The target is a NADAR domain-containing protein from Stanieria.

Target sequence: MTIYFYDAGENPYGCFSNFAFYRVQLSIFWCRTSEHYFQAQKFEGSSSTEREAKRNDFLLKEILAAKTPELAIALAENYRQFWRSDWEEVKDQIMHQGVLSKFNSHRDIRKILLSTGELEIVYHSPSDYYWGCGEDGTGDNKLGKILMSVRNILQKKTERLKNHPSASYRWWL

Starting minibinder sequence: PSREEIRELVKEAIRAVFADQPAGGGLTPETKRKVRRAAREAAKDPNLDPTTVKYVELLRDLAEDEGQPELVRMAEEVLRAQ

The two are predicted to dock like this:
Amino acid sequence: MTIYFYDAGENPYGCFSNFAFYRVQLSIFWCRTSEHYFQAQKFEGSSSTEREAKRNDFLLKEILAAKTPELAIALAENYRQFWRSDWEEVKDQIMHQGVLSKFNSHRDIRKILLSTGELEIVYHSPSDYYWGCGEDGTGDNKLGKILMSVRNILQKKTERLKNHPSASYRWWL
Amino acid sequence: PSREEIRELVKEAIRAVFADQPAGGGLTPETKRKVRRAAREAAKDPNLDPTTVKYVELLRDLAEDEGQPELVRMAEEVLRAQ
């Protein structure tokens, strides 16, 4: 059996969408969604000049202030020339970090993710052949694969914390 | 223009300055026109929201970095009115 998700408003798996409003920490900032996190990360990283640092700080704040994830995407695209030069090398790692932070920080959706056991998770986007499966199901489903990877990490964390003597971890469970 | 429109003009000017980095400093005439317009419209409202004030401060700092004393003075006039 395969779990399909697409729209952030779906139950119970809409929370898997990057458009779902579960905030994600980026440095000292809070991102409204994992999509905001992903888009803002295009402008994060080392700056070689003060001007570059000011530009990146301005653009990051603009993205995080966007009212919707769709606006955050459009804004980041308008400034493609200023994306970090290693973006294509790191974008999967950045998505993984954002998704891990999202589910590590929100107990209610973490339980939903863990409840899927070992089932395949598919981002059922008709148009996205990289992050999703595409209309014909042949896409790479990278977001689904990241969700399954994050599920495994958090399952292992759950097992470790249940076996740990310290009470300081029990709030997470 | 509304306060929201002023804020968007200031942000557009900032984006133009960042995109316009000719060698040896300075700004293209088009970028200077955008900065002047944003400063003139912002000067009409002594009660800009705090976010817009911070954007005008950034614009002033960028104008100074680009060796643009006229644009610095225009941005400073906006800030003094606040």

All structures and binding outcomes here are predictions from modeled target–binder complexes, not measurements.

## Design 1

Ile14Thr and Asp20Tyr, in the binder's first helix, lowered predicted affinity relative to the starting design, which remained the reference. Neither binder could be placed reliably on the target, so contacts offered no explanation.

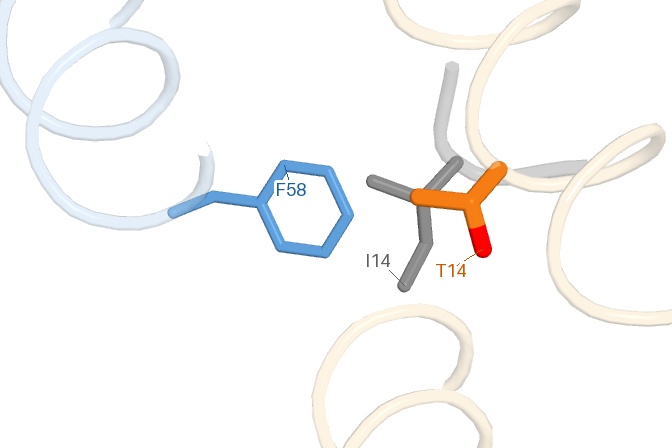
Ile14Thr near target Phe58, with the old side chain in gray, the new one in orange and the target in blue. Throughout, dashed lines are the polar contacts of just the one model drawn; the description keeps to bonds found in a majority of the models.

## Design 2

In helix 3, Tyr55Asp and Leu58Lys came out behind in the prediction. Two largely hydrophobic side chains became charged, but the binding mode was still too uncertain to show why that mattered.

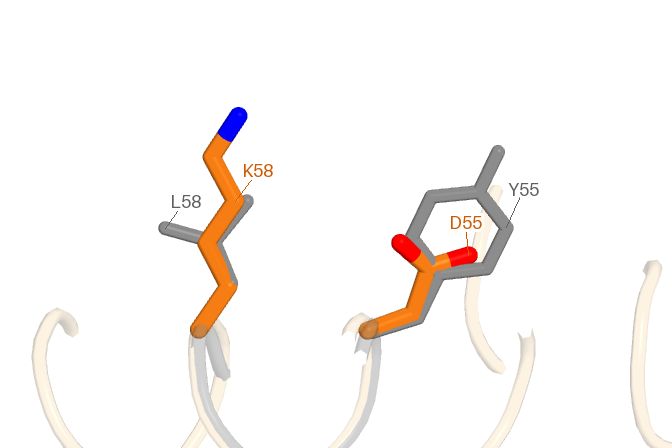
Tyr55Asp and Leu58Lys on superimposed binders, with no target residue close enough to draw.

## Design 3

Val17Ala and Gln21Glu, in helix 1, were computed to be unfavorable. Again there was no dependable complex to interpret.

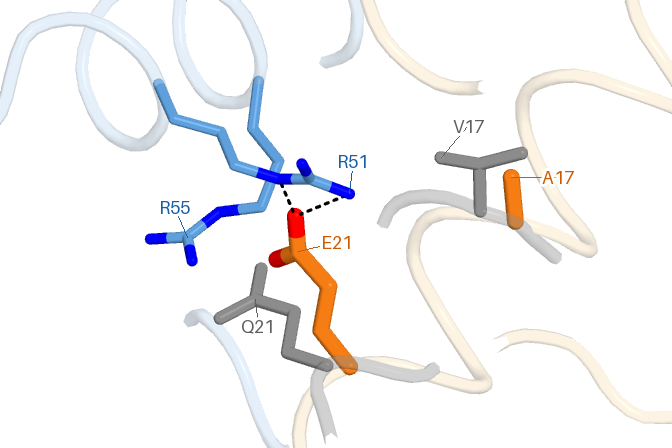
Val17Ala and Gln21Glu with target Arg51 and Arg55.

## Design 4

With Arg15Phe, Pro22Lys and Lys54Arg, the binder was predicted to bind much more tightly, and it became the reference. A defined interface emerged. On helix 1, Phe15 packed against target Phe58, Glu62, Leu75 and Tyr79, a largely hydrophobic patch. Binder Lys22 donated a hydrogen bond to the backbone of target Asn78, which proline cannot do. On helix 3, Arg54 formed a salt bridge with target Asp57, although it also lay near the positive charge of target Lys61. Since the mutations arrived together, none could be credited alone.

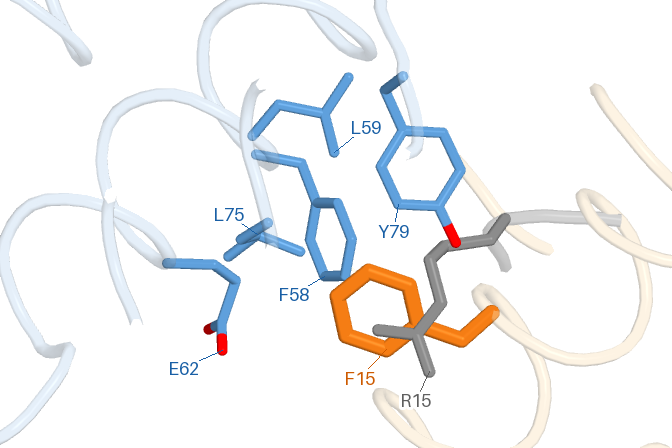
Arg15Phe among target Phe58, Leu59, Glu62, Leu75 and Tyr79.

## Design 5

Glu57Ser, in helix 3, raised predicted affinity and was carried forward. The glutamate had only grazed target Lys54 despite their opposite charges, whereas serine hydrogen-bonded to it. Binder Arg54 now rested against that lysine too and was clear of target Lys61, while binder Arg60 exchanged one positive neighbor, target Lys54, for another, target Arg51. A small hydroxyl probably suited the local geometry better than a long carboxylate.

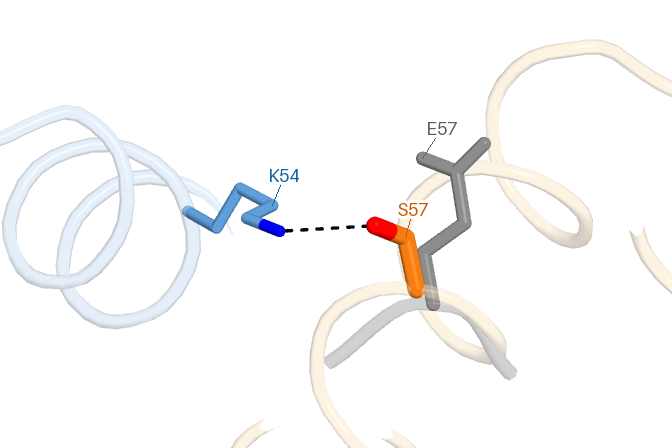
Glu57Ser beside target Lys54.

## Design 6

The combination of Ile14Leu, Arg60His and Asp61Met fell far behind in the prediction, with no reliable placement. In the reference, binder Ile14 had touched target Phe58, and binder Asp61 had lain against target Arg51 while pairing with target Lys54. Losing that salt bridge may have outweighed any relief of repulsion between binder Arg60 and target Arg51, but the effects could not be separated.

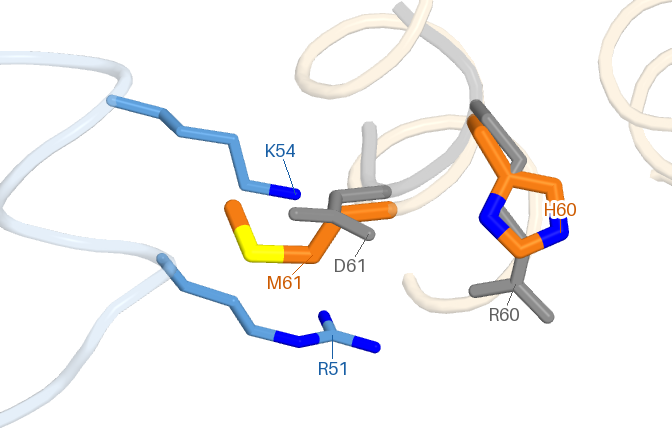
Arg60His and Asp61Met overlaid on the reference complex, with target Arg51 and Lys54.

## Design 7

Predicted affinity was lower with Arg54Tyr and Asp61Glu in helix 3. Binder Tyr54 still contacted target Lys54 and hydrogen-bonded to target Asp57, but a neutral ring could not reproduce arginine's salt bridges to target Glu50 and Asp57. Binder Glu61 kept the aspartate's contacts, while binder Glu64 lost its pairing with target Arg51. Poorer charge matching was a plausible cause.

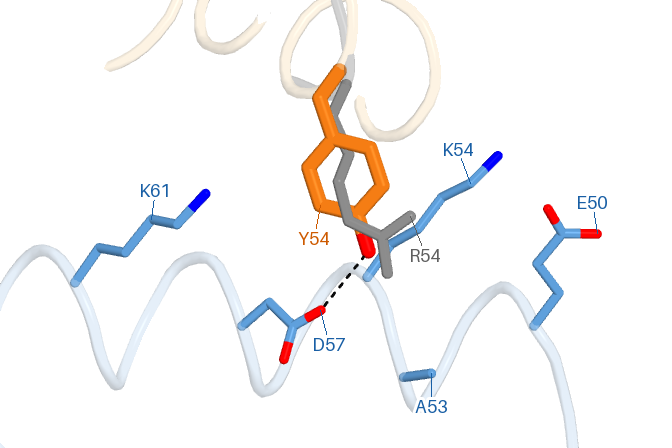
Arg54Tyr with target Glu50, Ala53, Lys54, Asp57 and Lys61.

## Design 8

Leu58Phe, combined with the reversions Lys22Pro and Ser57Glu, was computed to be strongly unfavorable. The reverted positions lost their hydrogen bonds to target Asn78 and Lys54. Binder Leu58 had nestled among target Lys54, Arg55 and Phe58, but the bulkier ring kept only the last of these. The binder shifted, and new contacts from helix 1 to target Arg51, Lys54 and Leu59 apparently did not compensate.

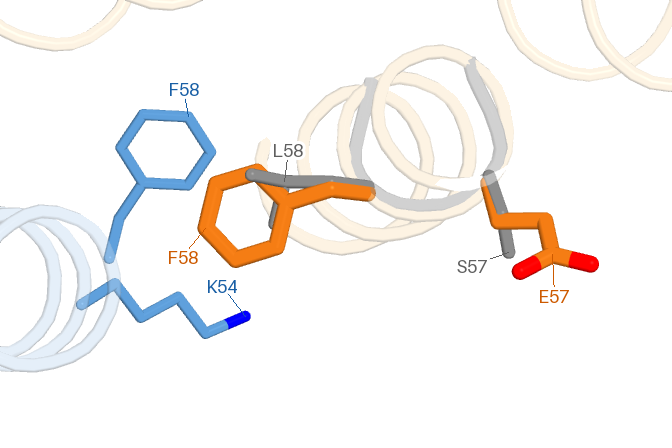
Leu58Phe and Ser57Glu on superimposed binders, with target Lys54 and Phe58.

## Design 9

Ile14Ser, Leu58Tyr and Asp65Ser left predicted affinity about the same, and the reference stood. The binder, however, was modeled on a different surface. Its Tyr58 lay against target Gln93, His96, Gln97 and Leu100, hydrogen-bonding to the histidine. Its Ser65 met target Ile153 and Lys156, and its Ser14 just brushed target Gln93. The tie therefore did not show that the original site tolerated these mutations.

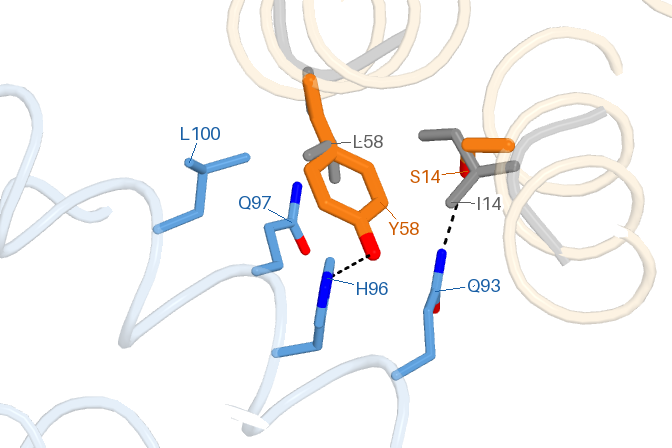
Leu58Tyr and Ile14Ser on superimposed binders, with target Gln93, His96, Gln97 and Leu100.

## Design 10

Asp65Ile alone, in helix 3, sharply reduced predicted affinity. Isoleucine touched target Glu50 and Arg51 but could not replace the aspartate's salt bridge to that arginine, and the bridge from binder Glu64 disappeared too. This charged patch seemed to need an acidic partner more than added hydrophobic contact.

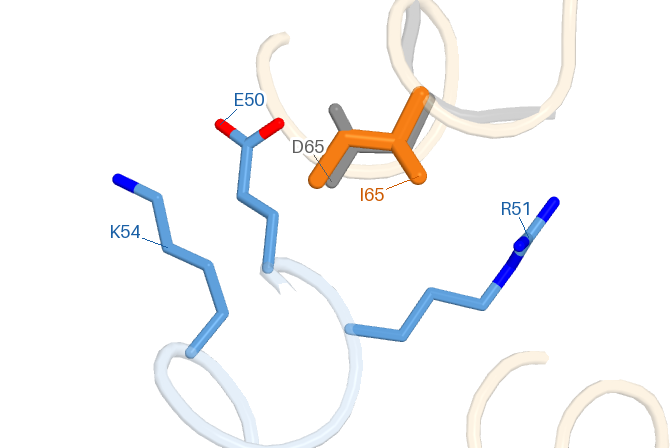
Asp65Ile on superimposed binders, with target Glu50, Arg51 and Lys54.

## Design 11

Lys11Gln, in helix 1, came out roughly level in the prediction and was not kept. Glutamine stayed against target Phe58 and replaced the salt bridge to target Glu62 with a hydrogen bond, suggesting that a long polar side chain sufficed even without a charge.

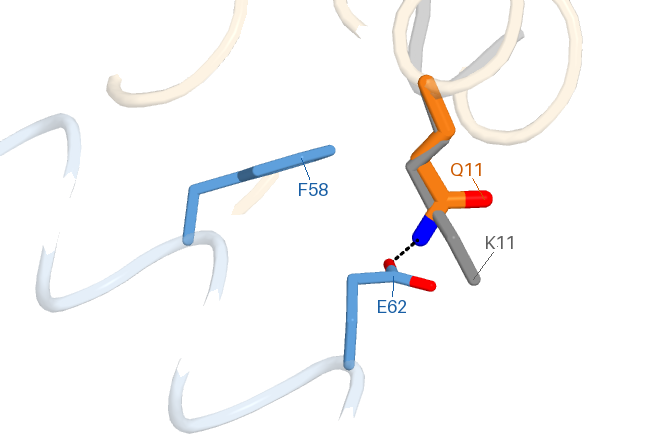
Lys11Gln beside target Phe58 and Glu62.

## Design 12

A binder carrying Tyr55Leu and Ser57Lys was predicted to bind much more weakly. Its Leu55 still touched target Phe58, as the tyrosine had, but its Lys57 found no stable partner, and the hydrogen bond to target Lys54 was gone. Binder Arg54 also lost its bridge to target Asp57. Adding positive charge near a target lysine may have unsettled this network, although the loss of tyrosine could also have contributed.

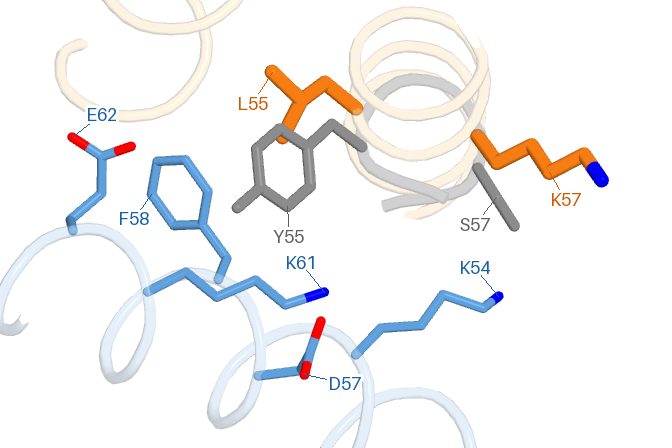
Tyr55Leu and Ser57Lys with target Lys54, Asp57, Phe58, Lys61 and Glu62.

## Design 13

Predicted affinity dropped steeply with Lys11Ser, Ile14Val and Asp65Gln. The mutations shortened two helix 1 side chains that had touched target Phe58 and neutralized a partner of target Arg51. Any of these could have mattered, and no trustworthy complex remained to distinguish them.

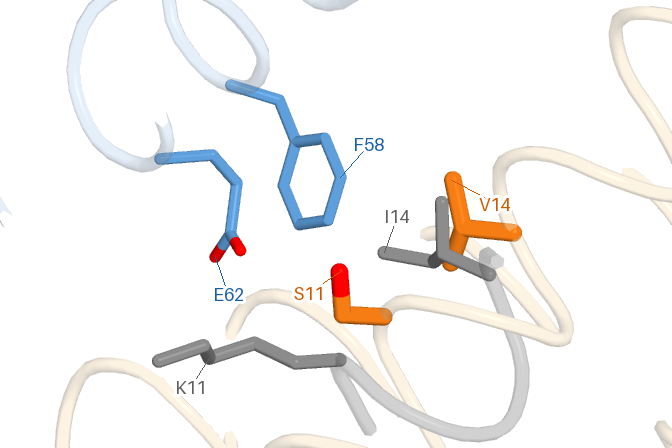
Lys11Ser and Ile14Val with target Phe58 and Glu62.

## Design 14

Tyr55Met and Leu58Val came out behind in the prediction. Methionine preserved contact with target Phe58, but the shorter valine reached only target Lys54, giving up target Arg55 and Phe58. Binder Arg54 also lost its salt bridge to target Asp57. Looser packing along helix 3 was a likely contributor.

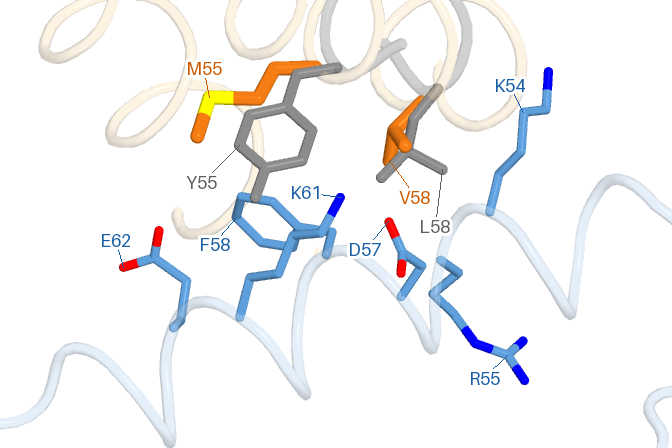
Tyr55Met and Leu58Val with target residues including Lys54, Arg55, Asp57 and Phe58.

## Design 15

On its own, Leu58Gln was computed to be highly unfavorable. Glutamine still met target Lys54 and Phe58 but no longer target Arg55, and binder Arg54 moved off target Lys54 and close to target Lys61. A polar amide was probably a poor match for a surface formed by an aromatic ring and the aliphatic stems of basic residues.

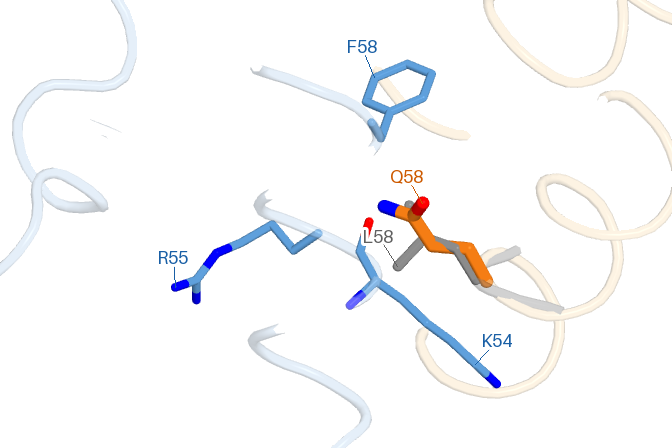
Leu58Gln among target Lys54, Arg55 and Phe58.

## Design 16

Phe15Arg and Phe18Leu, in helix 1, came out ahead in the prediction and gave the new reference. Restoring binder Arg15 traded the ring's packing for a salt bridge to target Glu62, so the phenylalanine from design 4 was dispensable in this setting. Binder Leu18 kept its predecessor's contacts with target Phe58 and Tyr79, and reached target Phe82 in place of Arg55. The gain could have come from the charge pair, the leucine's fit or both.

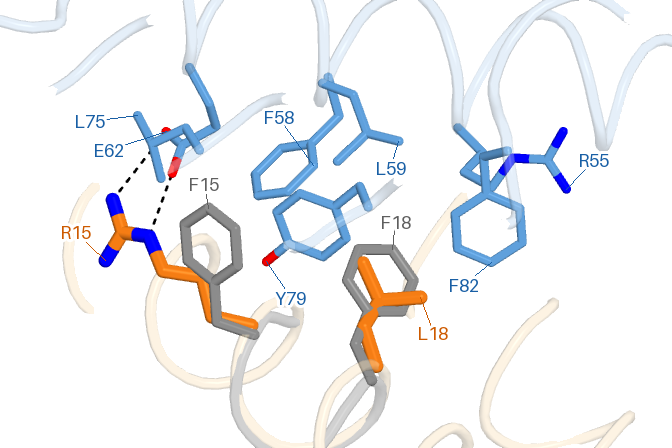
Phe15Arg and Phe18Leu with target residues including Arg55, Phe58, Glu62, Tyr79 and Phe82.

## Design 17

Lys11Tyr, Arg15Tyr and Lys22Tyr gave far lower predicted affinity, and the binder could no longer be positioned with certainty. They removed helix 1's salt bridges to target Glu62 and the lysine that had bonded to target Asn78. Bulky neutral rings presumably could not stand in for all those flexible basic side chains.

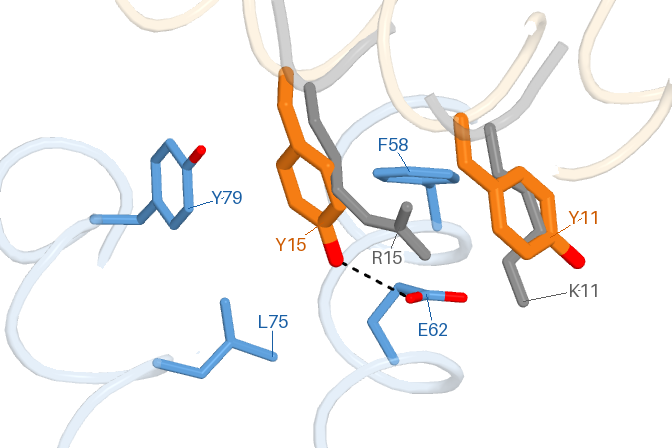
Lys11Tyr and Arg15Tyr with target Phe58, Glu62, Leu75 and Tyr79.

## Design 18

With Leu58Ile, the binder was predicted to bind far more weakly. Like valine, isoleucine retained target Lys54 but lost target Arg55 and Phe58. Binder Arg54 also lost its bridge to target Glu50. Leucine and isoleucine are equally large and similarly hydrophobic, so shape was the likely cause, with branching next to the backbone fitting this spot poorly.

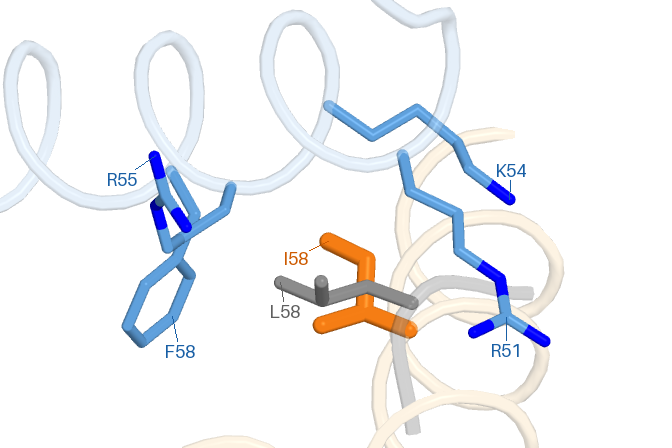
Leu58Ile with target Arg51, Lys54, Arg55 and Phe58.

## What the predictions favor

Design 16 was the best overall, with a confidently modeled interface and much higher predicted affinity than the start. It carried Phe18Leu, Pro22Lys, Lys54Arg and Glu57Ser.

Final sequence: PSREEIRELVKEAIRAVLADQKAGGGLTPETKRKVRRAAREAAKDPNLDPTTVRYVSLLRDLAEDEGQPELVRMAEEVLRAQ

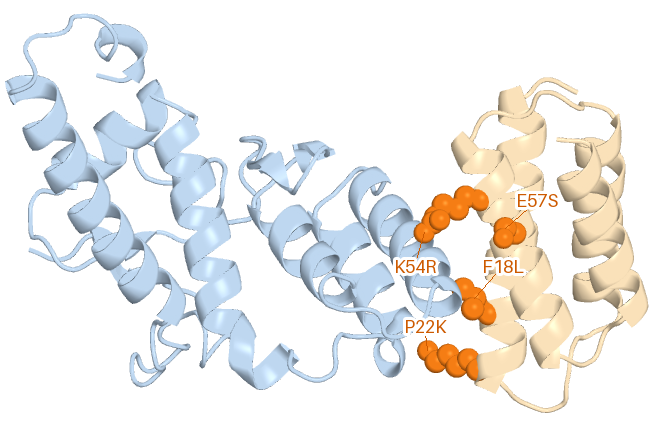
The final complex, with the target in pale blue, the binder in pale orange and side chains differing from the start as orange spheres.

The predictions favored hydrophobic packing around target Phe58, supplied by binder Ile14 and Leu18 on helix 1 and Tyr55 and Leu58 on helix 3. The clearest preference was for leucine at binder position 58, where either glutamine or isoleucine alone was very costly.

Around that core, they favored complementary charges and hydrogen bonds. Single mutations supported a small hydroxyl at binder position 57 for target Lys54 and an acid at position 65 for target Arg51, while position 11 accepted lysine or glutamine opposite target Glu62. Binder Asp61 and Glu64 added acidic partners for target Lys54 and Arg51. Binder Arg15 paired with target Glu62, binder Lys22 with target Asn78, and binder Arg54 with target Glu50 and Asp57, though none of these five was tested alone.

At this site, the predictions argued against a polar or beta-branched residue at binder position 58 and a hydrophobic one at 65. Less directly, they disfavored long charged side chains at 57 and wholesale replacement of helix 1's basic contacts with aromatic rings.